The target was a YCII-related domain-containing protein from Actinomycetes.

Target sequence: MQYMLLIYGNEEAWNDLETNGKDALDAAHREVFAELTAAGELVLSNELSPADAKVVRRTDDRLLVTDGPFTESKEMIGGFYLVDVANLDRAIEIAGKLEETTFSQVEVRAVMH

Starting minibinder sequence: MTPEERARYLFERQIENLQKLIEELAELLEANPGGDFTPEEARRVRTLGFKITNNIFIIVDYYYYEIRPLEQ

Folding the sequences together gives this model.
Amino acid sequence: MQYMLLIYGNEEAWNDLETNGKDALDAAHREVFAELTAAGELVLSNELSPADAKVVRRTDDRLLVTDGPFTESKEMIGGFYLVDVANLDRAIEIAGKLEETTFSQVEVRAVMH
Amino acid sequence: MTPEERARYLFERQIENLQKLIEELAELLEANPGGDFTPEEARRVRTLGFKITNNIFIIVDYYYYEIRPLEQ
């Protein structure tokens, strides 16, 4: 079964990382990548830019384009894992390995098809 | 296991898994020479394509960050 792990962040968390935490975070992700890849559980992953996010919607046949993030909480998706695992419990276990759970959150969503 | 031994173990396991994925893809192609996949087979081919492509980049990155420094 496939699950999307949506990694959230916010401006404060990313500013803290920029000072001296980014290399450690990247190394932690490489460790998880290696474990999942060795087990055949990693389908795809990538990092998403915290800059230049746009929100698009249509109102009365007009496009409205604004800067992100979409939510008022200022939480924004900063990356994702697509995992292929036996069940939801394994997907949650993997999500719990992600360092971002210590200062933000990871949302686990089943892929429908 | 030491950190070095663990890194080499995980690197080898990643390579072995990539080899298995490529073999599975080859078997699916050989079983369907006319390209008439079932919906389940088509989904599996697509998933294998993503795994193989992404795993190559993960393995290359892992080598340069985790393996090459150990050889100094």
């Amino acid at each position: 079964m496939q699950y999307m792990l949506l990694i959230y962040g916010n401006e404060e968390a990313w500013n803290d990382l920029e000072t001296n935490g980014k290399d450690a975070l990247d190394a932690a992700h490489r460790e998880v990548f290696a474990e999942l890849t060795a087990a055949g559980e990693l389908v795809l992953s990538n990092e998403l830019s915290p800059a230049d996010a746009k929100v698009v919607r249509r109102t009365d046949d007009r496009l409205l384009v604004t800067d992100g993030p979409f939510t008022e909480s200022k939480e924004m998706i900063g990356g994702f894992y697509l995992v292929d695992v036996a069940n939801l419990d394994r997907a949650i276990e993997i999500a719990g390995k992600l360092e971002e759970t210590t200062f933000s959150q990871v949302e686990v969503r089943a892929v429908m098809h | 296991m030491t950190p070095e031994e663990r890194a080499r173990y995980l690197f080898e396991r990643q390579i072995e898994n990539l080899q298995k994925l490529i073999e599975e893809l080859a078997e699916l192609l050989e079983a369907n020479p006319g390209g008439d996949f079932t919906p389940e087979e088509a989904r599996r081919v697509r998933t294998l394509g993503f795994k193989i492509t992404n795993n190559i980049f993960i393995i290359v990155d892992y080598y340069y960050y985790e393996i090459r420094p150990l050889e100094q």

All structures and effects on binding described here came from computational prediction, not from laboratory measurement.

The first trial, R13E+Y62I, changed both binder helices: R13 on helix 1 had rested against target A38, and Y62 on helix 2 against target A34. Predicted affinity fell, and the starting design remained the incumbent. The variant could not be placed reliably on the target. Losing the aromatic cover over the small alanine may have hurt, but the charge reversal could not be judged separately.

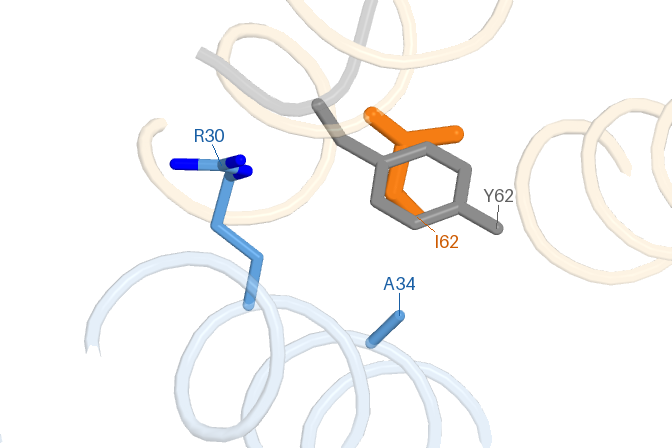
Y62I near target R30 and A34, with the variant overlaid on the earlier pose, the old side chain gray, the new one orange and target residues blue. Throughout, dashed lines are the polar contacts of just the one model drawn; some don't hold up in repeat predictions, and the text doesn't count them.

Trial 2, R13P+N54T, altered the same contact with target A38, along with a helix 2 asparagine that lay on target strand residues V43 and L44. The pair was predicted to destabilize the complex and was dropped. No dependable binding mode emerged. Proline lacks the backbone amide hydrogen a helix uses, and threonine branches close to the backbone, so either could have disturbed the fit.

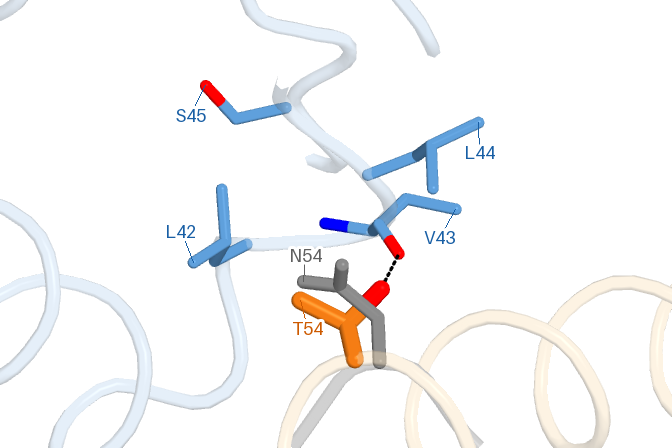
N54T beside target L42, V43, L44 and S45.

In trial 3, T47W+F50L replaced two helix 2 residues, a threonine hydrogen-bonded to target Q2 and a phenylalanine packed against target V43. This made for a worse predicted binder. Its position on the target was uncertain. Putting a bulky indole in place of a small hydrogen-bonding group was a plausible cause, though it was not tested alone.

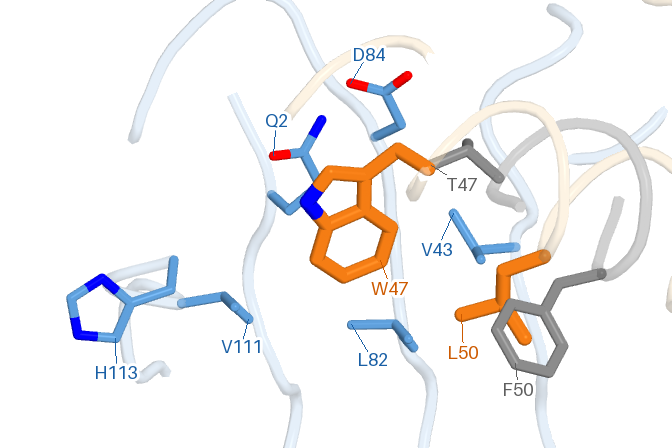
T47W+F50L with nearby target residues, including Q2, V43 and D84.

Trial 4, F50Y+N55H, added a hydroxyl to the ring on target V43 and replaced the helix 2 asparagine touching target T37. The variant was expected to bind more loosely than the incumbent, still the starting design. There was no trustworthy pose to inspect, but histidine may have been too large for the space beside the target threonine.

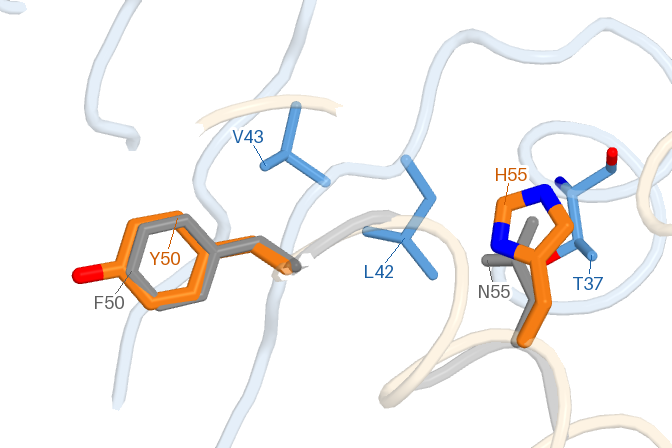
F50Y+N55H near target T37, L42 and V43.

Trial 5 brought A7K+Q14M to helix 1, where A7 had no steady partner and Q14 lay across target A34, T37 and A38. Predicted affinity rose, and the variant became the incumbent. Binder M14 covered the same patch, while K7 only grazed target E31. On helix 2, D61 gained a salt bridge to target R30, and Y62 and E66 packed against that arginine. Methionine seemed suited to a patch rich in methyl groups, but the benefit could also have come from the lysine's charge or the changes around target R30.

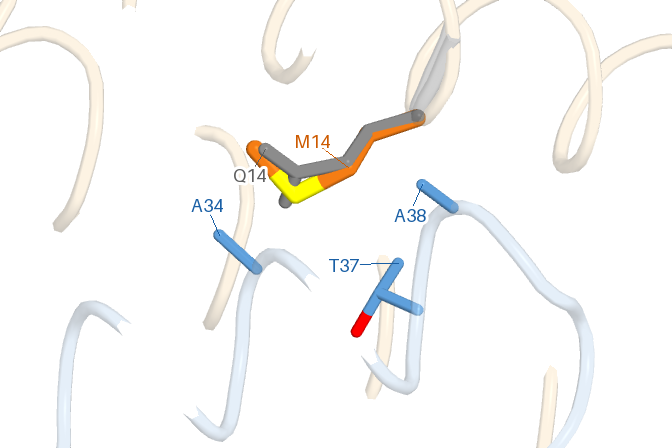
Q14M against target A34, T37 and A38.

Trial 6 made F57P+I58V in helix 2. Binder F57 had no consistent contact, whereas I58 sat on target F33 and L42. The mutations were predicted to stabilize the complex, and both were carried forward. Binder P57 also stayed off the target, and V58 kept only target F33. Binder F50's packing on target V43 and binder D61's salt bridge were lost as well. These contacts did not explain the gain, especially as proline usually strains a helix.

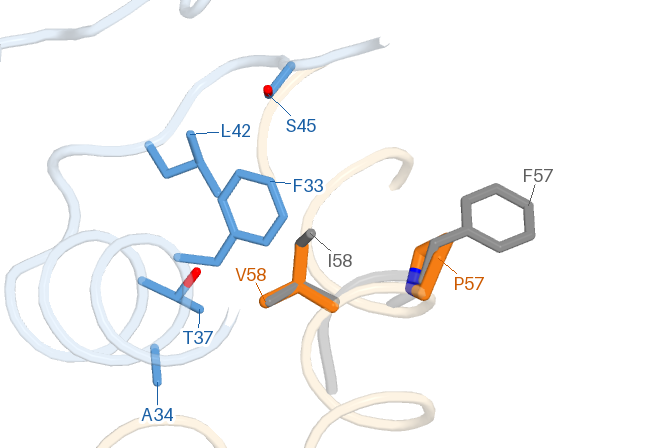
F57P+I58V with surrounding target residues, including F33, T37 and L42.

In trial 7, L10R+R13E changed helix 1 residues that in the incumbent leaned on target E35 and A38, respectively. The result was a binder of about the same predicted strength, and it was not kept. Binder R10 lay against target A34, and E13 scarcely reached target A38. Binder N17, V58 and I59 picked up packing on target A38, L42 and T37, respectively. The apparent tolerance of R13E cast suspicion on Y62I in the first trial, although the backgrounds differed.

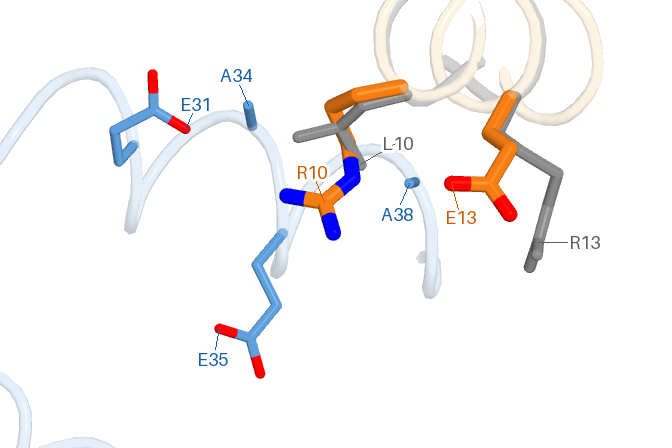
L10R+R13E facing target E31, A34, E35 and A38.

Trial 8, Y65I, replaced a tyrosine late in helix 2 that rested on target R30. Binding was computed to be on par with the incumbent, which stayed. Isoleucine packed against the same arginine, and binder F50 regained its contact with target V43. The position evidently did not need an aromatic ring.

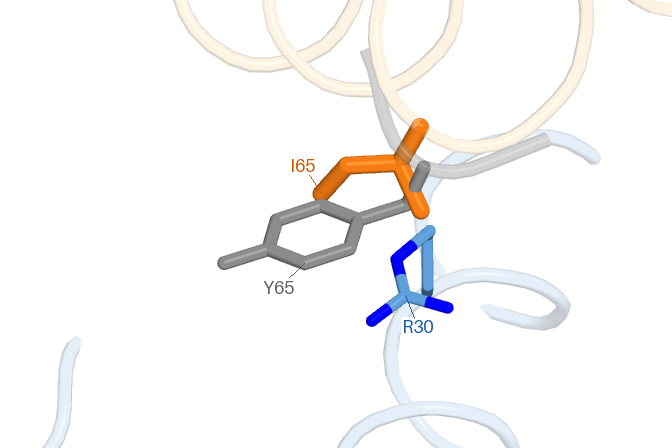
Y65I beside target R30.

Trial 9 was K51E. This helix 2 lysine had formed a salt bridge with target D84, donated a hydrogen bond to the backbone of target G40, and packed against target V43 and D84. Predicted affinity dropped sharply, so the lysine was retained. Glutamate still touched target V43, but it lost both polar interactions and put a negative charge next to target D84. That most likely explained the damage, which new contacts from binder N54 to target V43 and the S45 backbone did not offset.

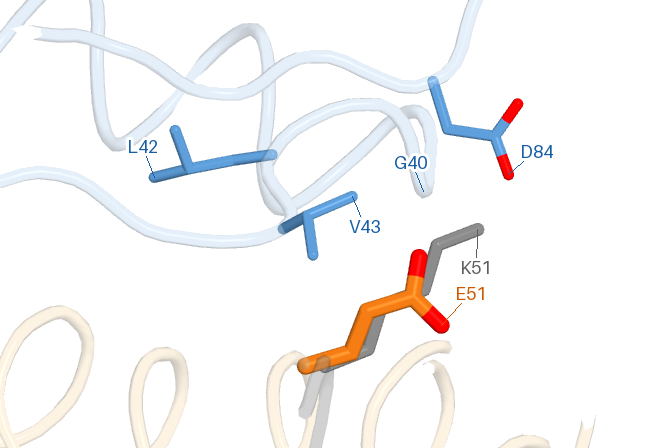
K51E among target G40, L42, V43 and D84.

Trial 10, D61Y+Y62P, changed neighbours on helix 2. Binder D61 only brushed target R30, while Y62 hydrogen-bonded to target E31 and covered target A34. The pair was predicted to destabilize the complex severely and was discarded. No reliable pose was found. Proline would have removed the tyrosine's interactions and perhaps distorted the helix. Both variants lacking Y62 had now fared badly, though each carried a second mutation.

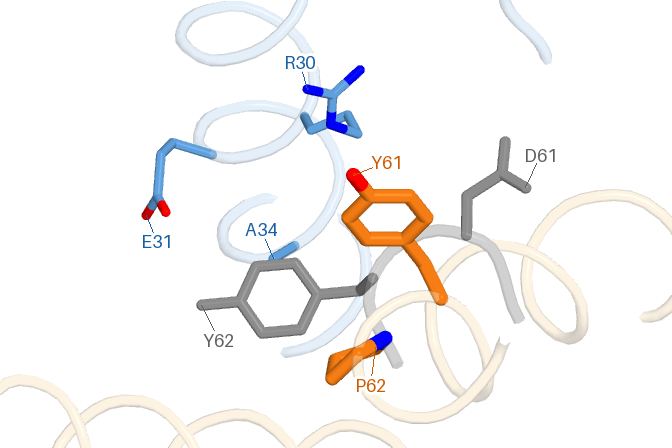
D61Y+Y62P near target R30, E31 and A34.

In trial 11, M14Q+Y65H restored glutamine over target A34, T37 and A38 and changed the ring resting on target R30. Against the target, this made for an essentially unchanged binder in the prediction, and the incumbent stood. Both new residues kept those contacts. Binder V58 and I59 gained packing on target L42 and T37, and binder D61 again bridged to target R30. Unless histidine masked a loss, methionine alone was unlikely to account for the gain in trial 5.

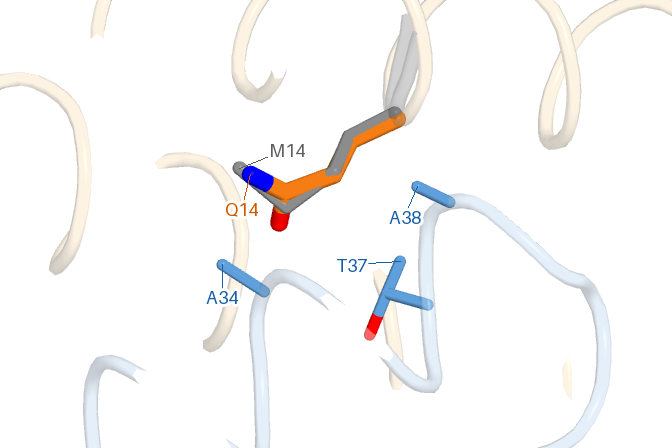
M14Q over target A34, T37 and A38.

Trial 12, E12D, shortened a helix 1 glutamate that had no lasting contact with the target. The variant was expected to bind about as tightly as the incumbent and was not adopted. Aspartate likewise found no partner, consistent with a conservative change outside the interface.

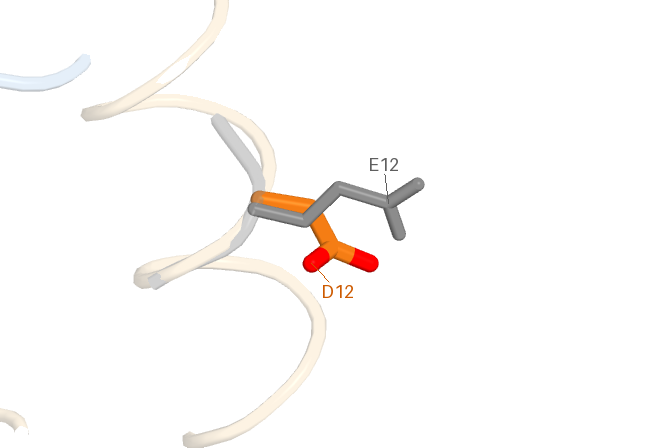
E12D, with no target residue close enough to draw.

Trial 13 tested F50Y alone, at a helix 2 position that by then only skimmed target V43. Predicted affinity stayed level, and the incumbent held. Tyrosine packed more fully on the valine without evident benefit. Its tolerance here suggested that N55H had been the liability in trial 4, albeit in an earlier background.

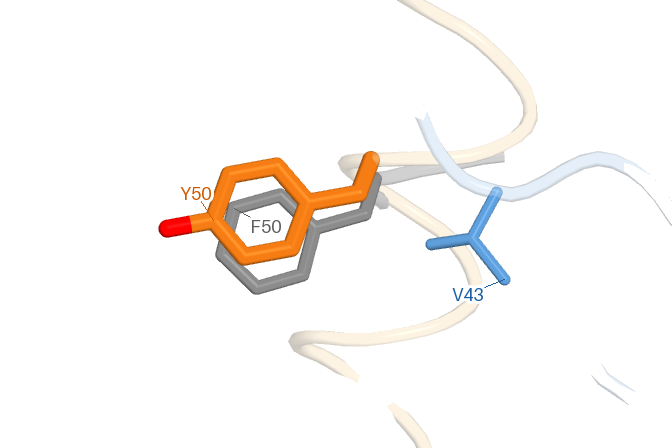
F50Y next to target V43.

Trial 14, M14Y+N54I, replaced the helix 1 methionine on target A34, T37 and A38 and the helix 2 asparagine on target L44. The modelled complex was greatly destabilized, and neither mutation was kept. The variant had no well-defined placement. A rigid tyrosine may have crowded the target helix. Alternatively, binder position 54 may have been a poor site for beta-branching, which isoleucine shares with the threonine of trial 2.

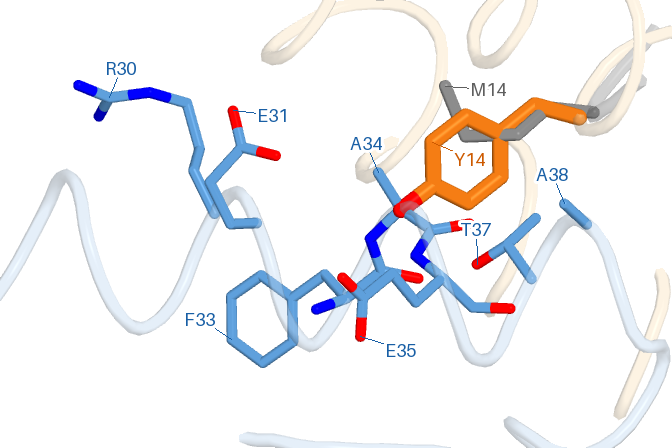
M14Y overlaid on the earlier pose, near target residues including A34, T37 and A38.

In trial 15, K51R+D61Q exchanged the lysine that engaged target G40, V43 and D84, along with the aspartate at the fringe of target R30. This made for a far worse predicted binder, and the incumbent stayed. Arginine preserved the salt bridge and backbone hydrogen bond but lost the packing on target V43, and binder T47 no longer hydrogen-bonded to target Q2. Binder Q61 and F50 gained packing on target R30 and V43, respectively. Positive charge alone may not have sufficed where the broader guanidinium group had to fit, although D61Q could have shared the blame.

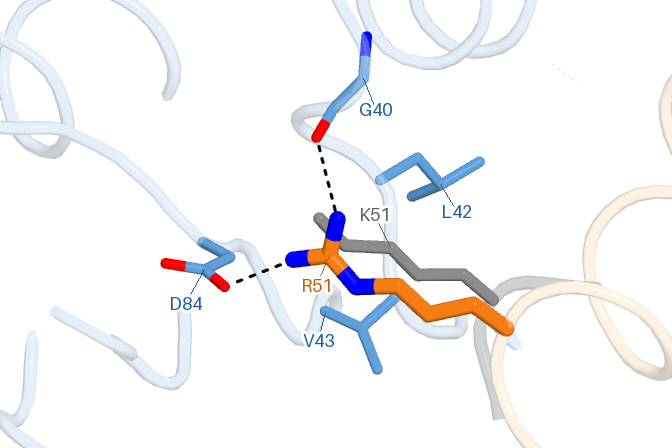
K51R among target G40, L42, V43 and D84.

Trial 16, R6H, replaced an arginine early in helix 1 that formed salt bridges with target E31 and E35. Predicted binding was comparable to the incumbent's, and the arginine stayed. Histidine made no persistent contact, so those bridges apparently contributed little, as is common for ion pairs exposed to water.

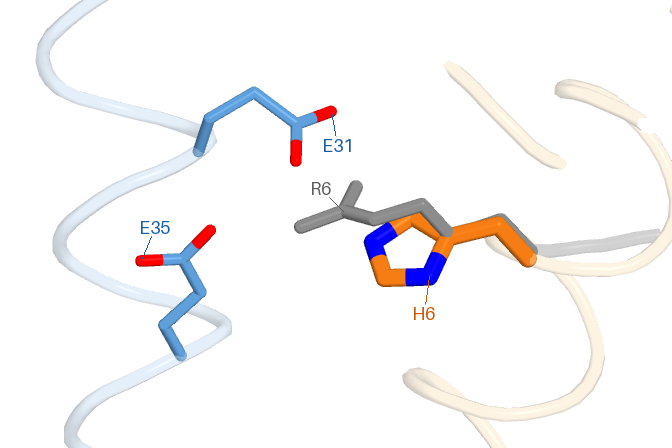
R6H near target E31 and E35.

Trial 17, R43H+F50L, changed helix 2 residues in glancing contact with target H113 and V43, respectively. Predicted affinity went up, giving a new incumbent. Binder L50 packed against target V43, while H43 lightly touched target Q2 and H113. A better aliphatic fit to the valine was a reasonable explanation, but neither mutation was isolated. The result also made T47W the likelier problem in trial 3.

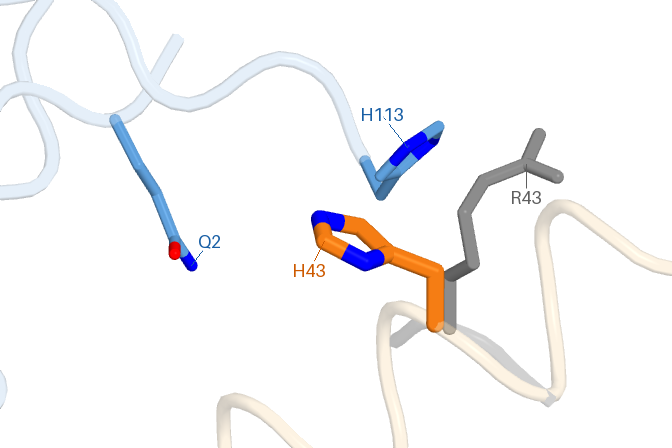
R43H near target Q2 and H113.

Trial 18, N17A, removed a helix 1 side chain that hydrogen-bonded to the backbone of target T37. The mutation was predicted to stabilize the complex and was kept. Alanine settled against target A38, and binder V58 regained target L42. A small, helix-favoring residue probably allowed close packing worth more than a hydrogen bond that had to compete with water.

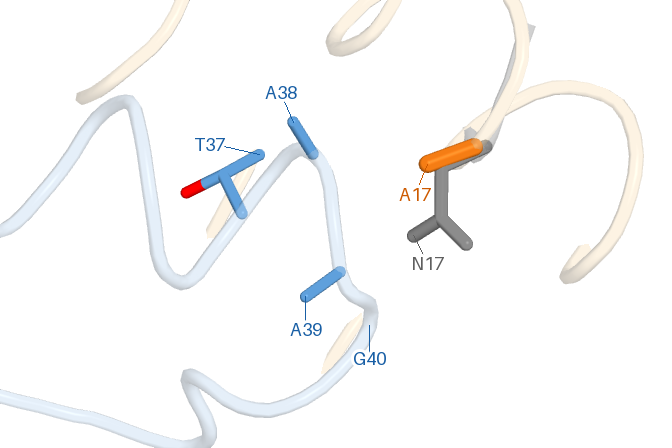
N17A beside target T37, A38, A39 and G40.

That variant was the best design overall. It carried A7K+Q14M+N17A+R43H+F50L+F57P+I58V, had a confidently modelled interface, and was predicted to bind far better than the starting design.

Final sequence: MTPEERKRYLFERMIEALQKLIEELAELLEANPGGDFTPEEAHRVRTLGLKITNNIPVIVDYYYYEIRPLEQ

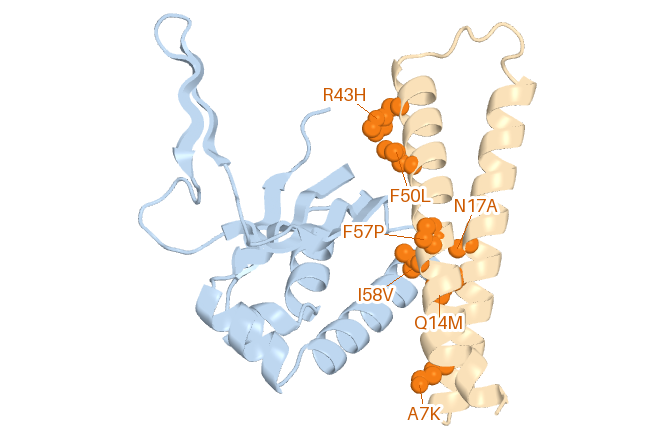
The whole final complex, with the target pale blue, the binder pale orange and side chains that differ from the start as orange spheres.

Taken together, the predictions favored a lysine anchor accompanied by compact, mostly nonpolar packing. The clearest requirement was binder K51, which reached target D84 and the G40 backbone while lying on target V43. Against target A34, T37 and A38, they favored alanine at binder position 17 and accepted flexible methionine or glutamine at 14. Binder L50 on target V43 and V58 on target F33 and L42 supplied modest aliphatic contacts, though each arrived with another mutation. Evidence from paired mutations also favored keeping the binder's small polar T47, N54 and N55, and its aromatic Y62 over target A34. Binder positions 6, 12 and 65 tolerated the replacements tried. The predictions argued most directly against a negative charge facing target D84, and more tentatively against arginine at binder position 51, larger rings at 14, 47 or 55, beta-branching at 54, and proline at the contact positions 13 and 62.